# Side-chain swaps in a nanobody against a DUF7674 domain-containing protein

The target was a DUF7674 domain-containing protein from Pseudomonadota.

Target sequence: MNQKAHRSQLIAAIKEKFPELRAEINQERGLLLYEVAVLIRFVQAKIDLGDRESVPVAYQLLNEFYMNGNLAVSSIIRDAVAEDLVLTQTKSLDRTWAFSLLPAALKAERKAWFEFMGYKPE

Starting nanobody, numbered sequentially along the chain: QVQLQESGGGLVQAGGSLRLSCAASGYIFNYNARGWYRQAPGKEREFVAAITYRGTTAYADSVKGRFTISRDNAKNTVYLQMNSLKPEDTAVYYCAAWKIRDFEIDYWGQGTQVTVSS

In silico complex, binder last:
């Protein structure tokens, strides 16, 4: 039986892929929800800037730990991606590319959240 | 906007239990994270526990295994069940509401005093 990934592995992976976040994540040390929030805010900024290189890398990291993390890790990623990430389109900002690139498992969690809340589908 | 009202504080002997409640008024789209912070005299306000809308929890190390955060979304209320209380748990407990990706708490309650006597 394979051991699920621990929160320390998630935080290490974020710091490795996005070393510019290390200081900010360290300020939230020990509070996994807030450590993940650092990554989510970074991803949101990159989506809004149209950074088609950083966003897929962050998505893959989030998806790997959503799929392979223990309950604490997978639940926080599920909730942060489904509840907080803004992928809506406006006249001045087209986020369609970022929604299209969202990994299928995370897209499904977002759809379930929208249905649960009664929001219009994306 | 969100208004938060705590209740359930009081005086309890060490080893005892208390249950705090925090009712939020209004509809609170985008402010789905809830939590508890506390501040003892002469100390900075510190994180105690948080919960997402769908029930994912986080706890400070000092309270793991003793405190349980829960929520009733139909009543827009969050709870903190505090067991095995210690004198060092004595503090004013504040309810908080925020968006997960924000670091800063968007709304605070007024606080409720918890006093644990030896």
């Amino acid at each position: 039986m394979n051991q699920k990934a621990h929160r320390s592995q998630l935080i290490a992976a974020i710091k490795e892929k996005f070393p510019e976040l290390r200081a900010e994540i360290n300020q939230e040390r020990g509070l996994l929800l807030y450590e993940v929030a650092v990554l989510i805010r970074f991803v949101q900024a990159k989506i809004d800037l149209g950074d088609r290189e950083s966003v897929p890398v962050a998505y893959q990291l989030l998806n790997e730990f959503y799929m392979n993390g223990n309950l604490a890790v997978s639940s926080i990623i599920r909730d942060a991606v489904a509840e907080d990430l803004v992928l809506t389109q406006t006249k001045s900002l087209d986020r369609t590319w970022a929604f299209s690139l969202l990994p299928a498992a995370l897209k499904a969690e977002r759809k379930a959240w929208f249905e649960f809340m009664g929001y219009k589908p994306e | 906007q969100v208004q938060l009202q705590e209740s359930g504080g009081g005086l309890v002997q060490a080893g005892g239990s208390l249950r705090l409640s925090c009712a939020a008024s209004g509809y609170i789209f985008n402010y789905n994270a809830r939590g508890w912070y506390r501040q003892a005299p002469g100390k900075e306000r510190e994180f105690v526990a948080a919960i997402t809308y769908r029930g994912t929890t986080a706890y400070a190390d000092s309270v793991k295994g003793r405190f349980t955060i829960s929520r009733d979304n139909a009543k827009n209320t969050v709870y903190l069940q505090m067991n095995s209380l210690k004198p060092e748990d004595t503090a004013v407990y504040y309810c908080a509401a925020w968006k997960i990706r924000d670091f800063e708490i968007d709304y605070w309650g007024q606080g409720t005093q918890v006093t644990v006597s030896s």

All structures were predicted, and every binding outcome was computed from them rather than measured.

## The CDR3 and CDR2 loops

The first design made the swap F103W in the binder's CDR3. The starting nanobody, which served as the incumbent, could not be placed reliably on the target, so F103 had no assignable partners. Incorporating F103W was predicted to reduce affinity. The larger aromatic ring left the placement uncertain, and no contact could account for the decline.

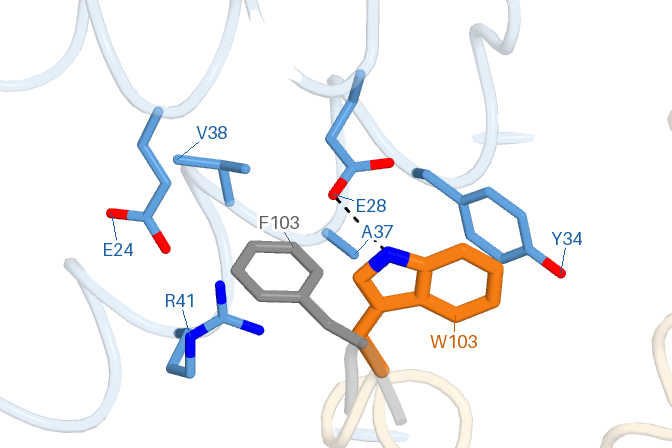
F103W is shown with target E24, Y34 and R41 among its neighbors, with the old side chain in gray, the new one in orange and target residues in blue. Each close-up shows one of several predicted models, with close polar atoms joined by dashes; the text follows the consensus of the predictions, so the two can differ.

R101G removed a long, positively charged CDR3 side chain whose partners were likewise unknown. Its effect on predicted binding was detrimental. The pose stayed unresolved. Glycine gives up the charge and loosens the backbone, but neither change could be tied to the result.

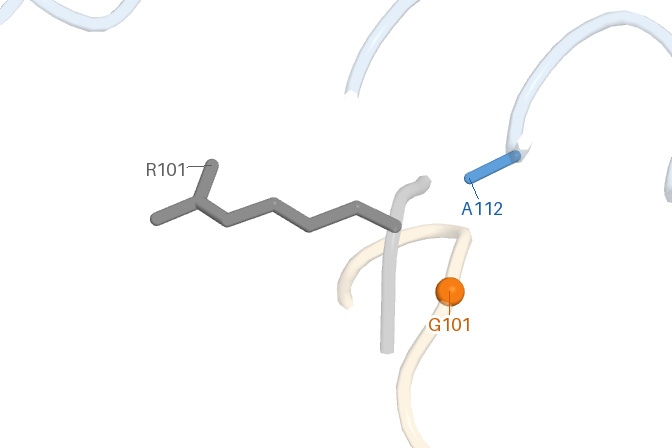
R101G is shown near target A112, with the old binder overlaid on the new pose.

In the binder's CDR2, R54S replaced an arginine with no established contacts by a small polar residue. Under R54S, computed affinity for the target went down. The model again settled on no dependable orientation, leaving the cause open.

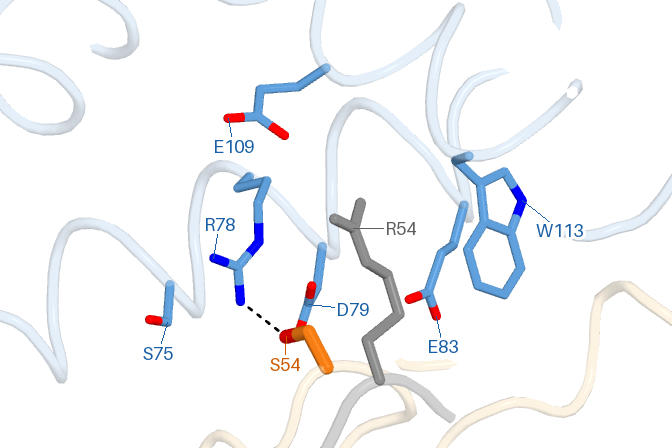
R54S is shown with target S75, R78, D79, E83, E109 and W113.

R54Y exchanged the same unplaced arginine for an uncharged aromatic residue. For this swap, the predicted binding verdict was unfavorable. Tyrosine kept much of the bulk, but the complex remained too uncertain to show what it touched.

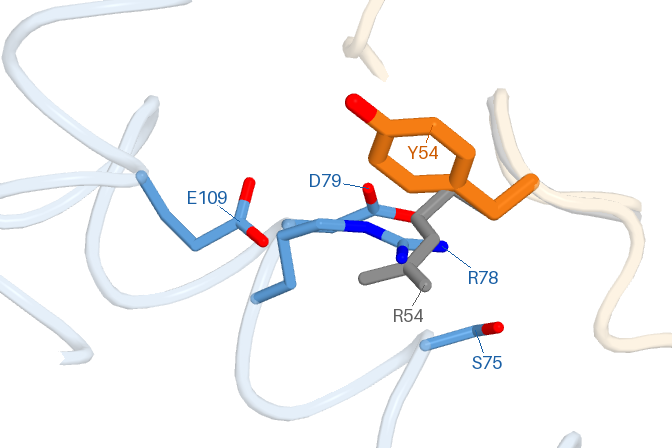
R54Y is shown with target S75, R78, D79 and E109, with the old binder overlaid on the new pose.

D102V replaced a CDR3 aspartate, also without known partners, with a branched hydrophobic residue. Following D102V, the modelled complex was less stable. Valine brought no defined interface, so the contacts offered no explanation.

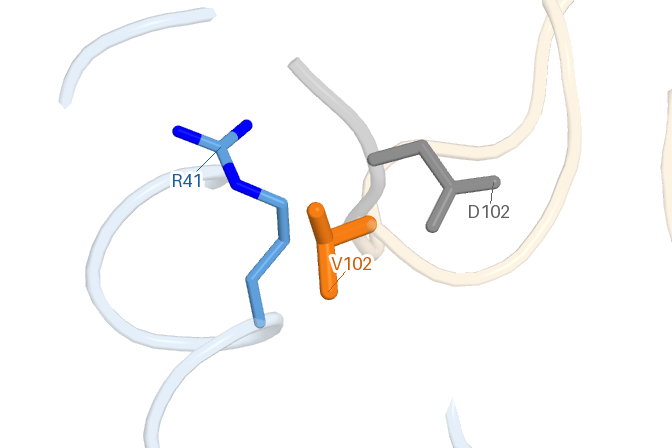
D102V is shown near target R41, with the old binder overlaid on the new pose.

Farther along CDR3, I105L moved the branch point of a hydrophobic side chain that had no assigned contacts. Incorporating I105L was expected to reduce affinity. The placement was still unreliable, and the cost of this conservative swap went unexplained.

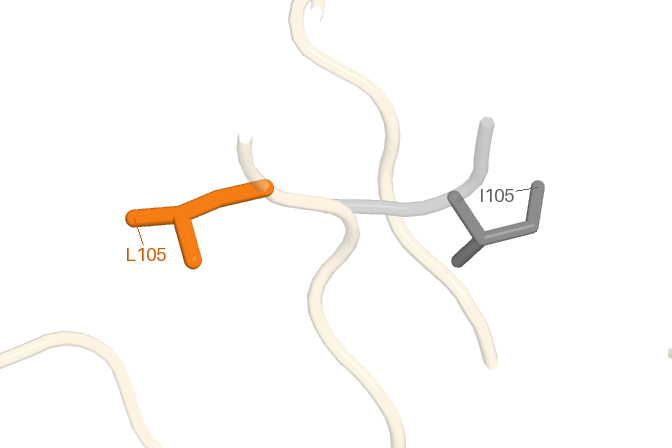
I105L is shown with the old binder overlaid on the new pose and no target residue close enough to draw.

R54D reversed the charge of the CDR2 arginine, whose partners remained undefined. The effect on computed binding was detrimental, and no trustworthy pose emerged. Serine, tyrosine and aspartate had each fared worse than arginine in the starting nanobody. Their shared loss of positive charge may have mattered there, but no structure could support that inference.

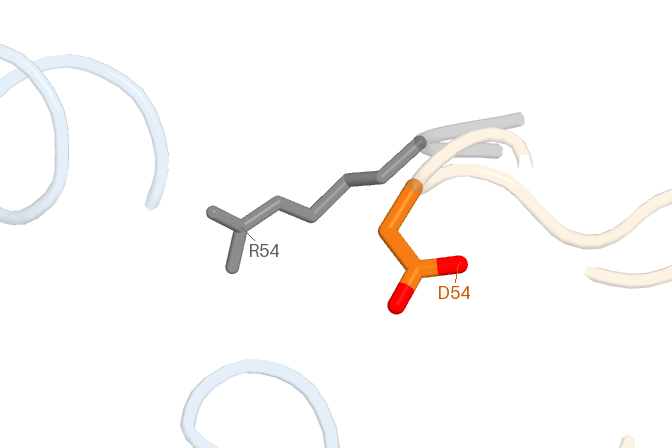
R54D is shown with the old binder overlaid on the new pose and no target residue within drawing range.

K99R kept the positive charge of a CDR3 lysine with no established partners but gave it a broader guanidinium tip. Under K99R, predicted affinity went up, and this design became the incumbent. The nanobody now took a defined pose in which R99 grazed target D84. Arginine pairs well with carboxylates, but so light a contact hardly explained the gain. The swap may instead have helped CDR3 settle into a suitable shape.

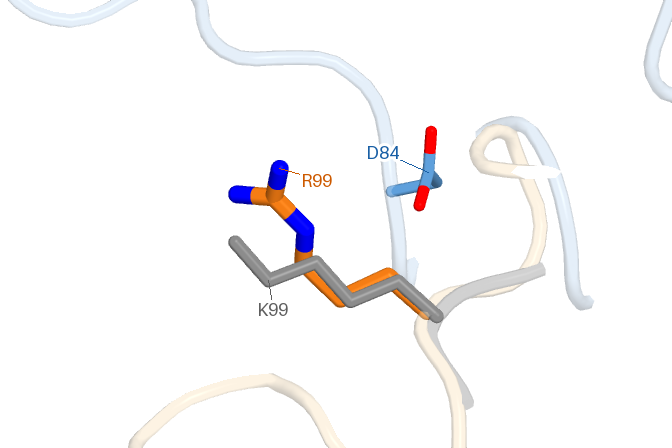
K99R is shown beside target D84.

## CDR1 and the target's C-terminal region

With K99R carried forward, N32I replaced a CDR1 asparagine that only brushed target W113. The predicted binding verdict on N32I was unfavorable. The nanobody could no longer be placed with confidence. Although a nearby tryptophan might seem to suit a hydrophobic residue, isoleucine is branched and has no side-chain hydrogen-bonding group, and either property could have unsettled the loop.

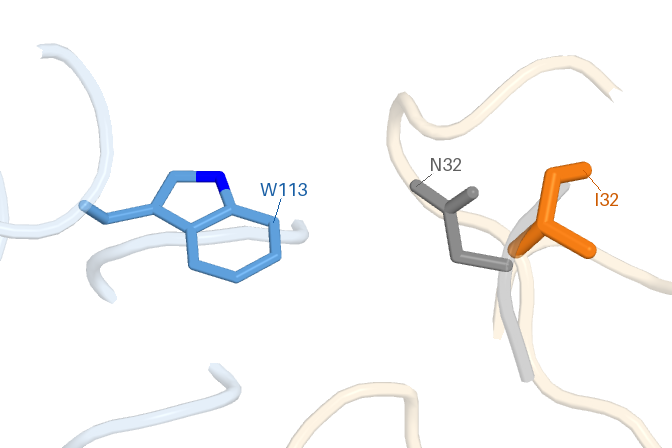
N32I is shown beside target W113.

F29S removed a CDR1 aromatic ring that rested against target Y119. Following F29S, the modelled complex was about equally stable, and the incumbent was kept. S29 made no persistent contact with the target, while binder R99 gained a salt bridge with target D84. Either the ring had contributed little, or the new charge pair offset its loss.

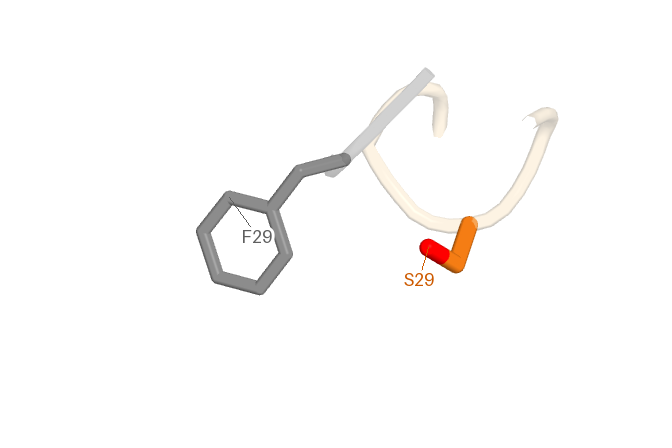
F29S is shown with the old binder overlaid on the new pose and no target residue near enough to draw.

## CDR2 at target D79 and L33

T56M lengthened a CDR2 residue that lay against target S75 and I76 and hydrogen-bonded to target R78 and D79. Incorporating T56M was predicted to leave affinity about the same, so threonine stayed. Methionine kept the packing on S75 and I76 but lost the hydrogen bonds.

Elsewhere, binder R101 came to rest on target Q44, and binder K64 no longer sat near the like-charged target R7. Binder T52 lost its packing on target D79, as did binder W98 on target Y34. These gains and losses may have roughly cancelled.

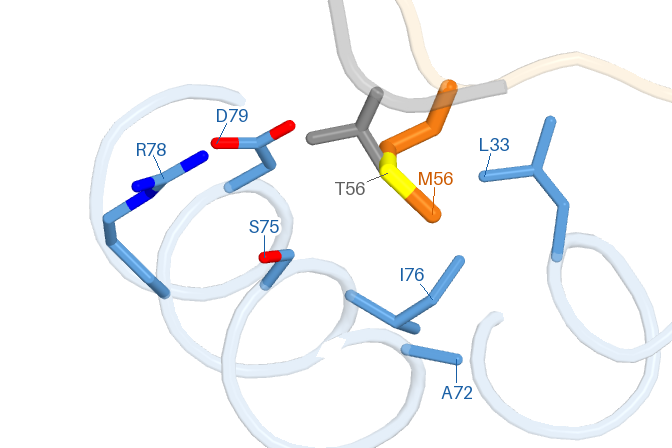
T56M is shown with target L33, A72, S75, I76, R78 and D79.

A58E put a longer, acidic side chain in place of a CDR2 alanine that made only glancing contact with target L33. The effect on predicted binding was strongly favorable, and this design became the incumbent. E58 formed a salt bridge with target R7, packed against target L31 and L32, and hydrogen-bonded to the backbone of target L32 and L33.

The carboxylate probably anchored the loop by engaging both a positive charge and backbone NH groups, which alanine could not do. The close approach of binder K64 to target R7 also disappeared. Binder R54 gave up a salt bridge with target E109 and packed against target D79 instead.

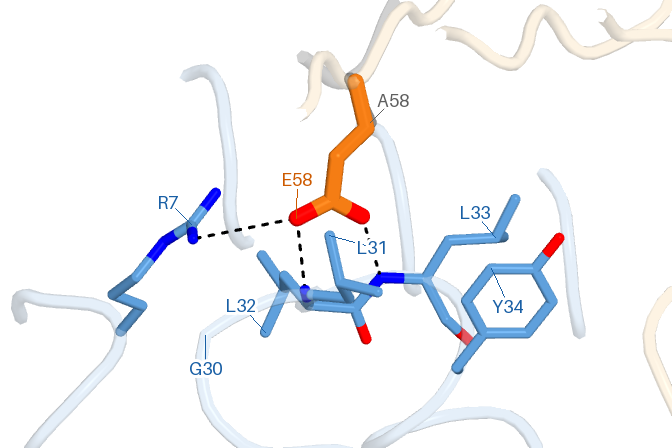
A58E is shown with target R7, G30, L31, L32, L33 and Y34.

## The loops facing target R41, L31 and E83

On the incumbent carrying K99R and A58E, F103R replaced a CDR3 phenylalanine that lay against target R41. Under F103R, computed affinity went up, and the swap was carried forward. R103 kept the packing against R41 and added a salt bridge with target E24.

That pairing apparently outweighed the repulsion between the neighboring arginines, whose flat guanidinium groups can stack despite their like charges. Neither phenylalanine nor the tryptophan tried in the starting nanobody could offer E24 an opposite charge.

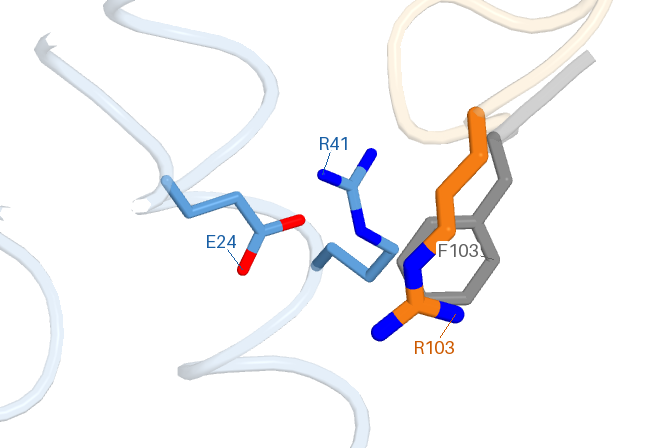
F103R is shown with target E24 and R41.

E58T shortened and neutralized the CDR2 glutamate that paired with target R7, packed on target L31 and L32, and bonded to the backbone of L32 and L33. For E58T, the predicted binding verdict was unfavorable, and glutamate was retained. Threonine packed against target L31 and L33 but made neither the salt bridge nor the backbone hydrogen bonds. Together with the alanine comparison, this suggested that the site rewarded the reach and charge of glutamate more than packing alone.

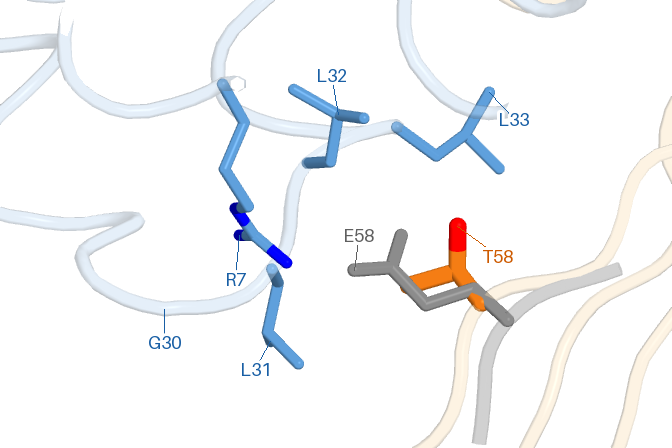
E58T is shown with target R7, G30, L31, L32 and L33.

Y59L changed the adjacent CDR2 tyrosine, which just reached target L31, to an aliphatic residue. Following Y59L, the complex was predicted to be about as stable as the incumbent, which was kept. L59 had no lasting contact with the target. The tyrosine's marginal contact had probably added little.

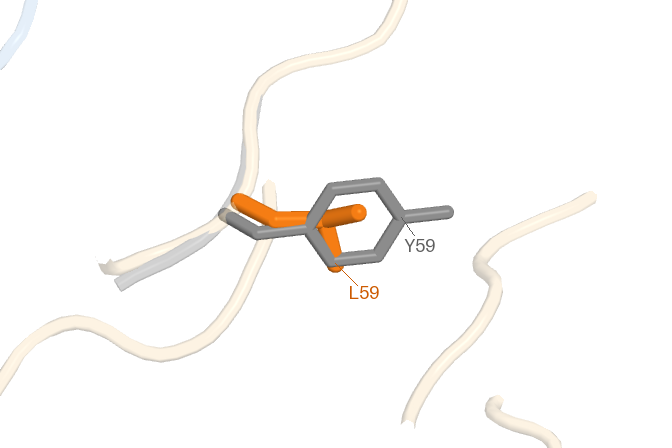
Y59L is shown with no target residue close enough to draw.

R54Y was then tested on the current incumbent. Here binder R54 packed against target D79 and W113, sat close to the like-charged target R78, and hydrogen-bonded through its backbone to target E83. Incorporating R54Y was predicted to make little difference to affinity, and arginine stayed.

Tyrosine packed against target R78, D79, E83 and W113, kept the backbone hydrogen bond, and removed the like-charge pairing. In this pose, either large side chain seemed able to cover the surface. The same swap had been unfavorable in the starting nanobody, so its effect evidently depended on the rest of the design.

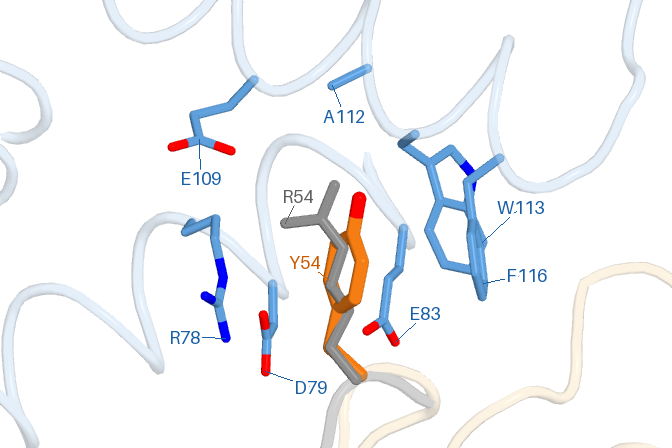
R54Y is shown with target R78, D79, E83, E109, A112, W113 and F116.

N32S shortened the CDR1 asparagine, which in this incumbent hydrogen-bonded to the backbone of target E83. The effect on computed binding was roughly neutral, and the swap was not kept. Serine also hydrogen-bonded to E83, and binder R54 gained packing against that residue. Given the earlier loss with isoleucine, albeit on a different incumbent, this position appeared to suit a small polar side chain.

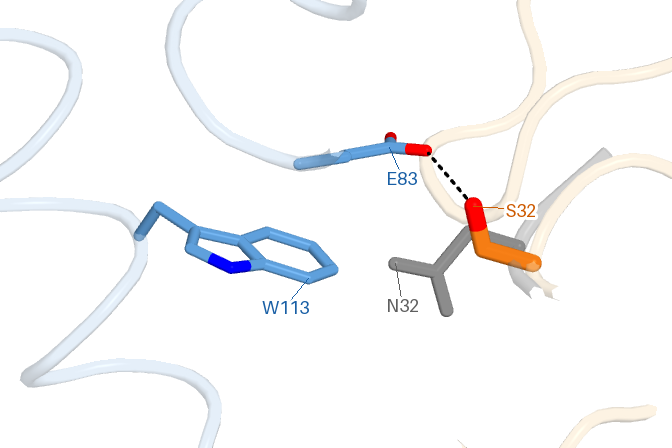
N32S is shown with target E83 and W113.

## What the target favored

The best design carried K99R, A58E and F103R. It was predicted to bind far better than the starting nanobody, and its interface was modelled with confidence.

Final sequence: QVQLQESGGGLVQAGGSLRLSCAASGYIFNYNARGWYRQAPGKEREFVAAITYRGTTEYADSVKGRFTISRDNAKNTVYLQMNSLKPEDTAVYYCAAWRIRDREIDYWGQGTQVTVSS

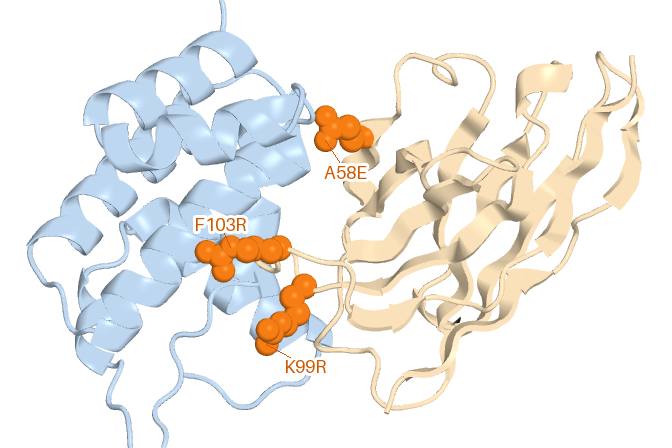
The final complex is shown with the target in pale blue, the binder in pale orange and the side chains that differ from the start as orange spheres.

The predictions most clearly favored glutamate at binder position 58, where it could reach target R7 and the backbone of target L32 and L33. They also favored arginine at 103, pairing with target E24 while resting on target R41. Arginine was preferred to lysine at 99, although it had no steady target contact in the final model and may have acted indirectly.

The rest of the modelled interface centered on the target's acidic D79, E83 and D84 and the hydrophobic surfaces beside them. Binder R101 formed a salt bridge with D84 and packed on target R41 and Q44, while binder I100 lay against target L33, A80 and D84. Binder T52 and T56 hydrogen-bonded to D79, and binder N32 and the backbone of binder Y53 and R54 bonded to E83.

Aromatic side chains supplied much of the remaining packing. Binder Y53 covered target W113, F116 and M117, and binder Y37, F47 and W98 met target Y34. Those positions were never varied, so their individual importance remained an inference.

The predictions tolerated serine at binder position 29, methionine at 56 and leucine at 59, and, once the pose was established, tyrosine at 54 and serine at 32. They disfavored short, uncharged residues at 58 and isoleucine at 32. With less structural support, they also disfavored glycine at 101, valine at 102, tryptophan at 103, leucine at 105, and serine or aspartate at 54. Overall, they favored long, charged side chains that reached an opposite charge on the target while also packing against its surface.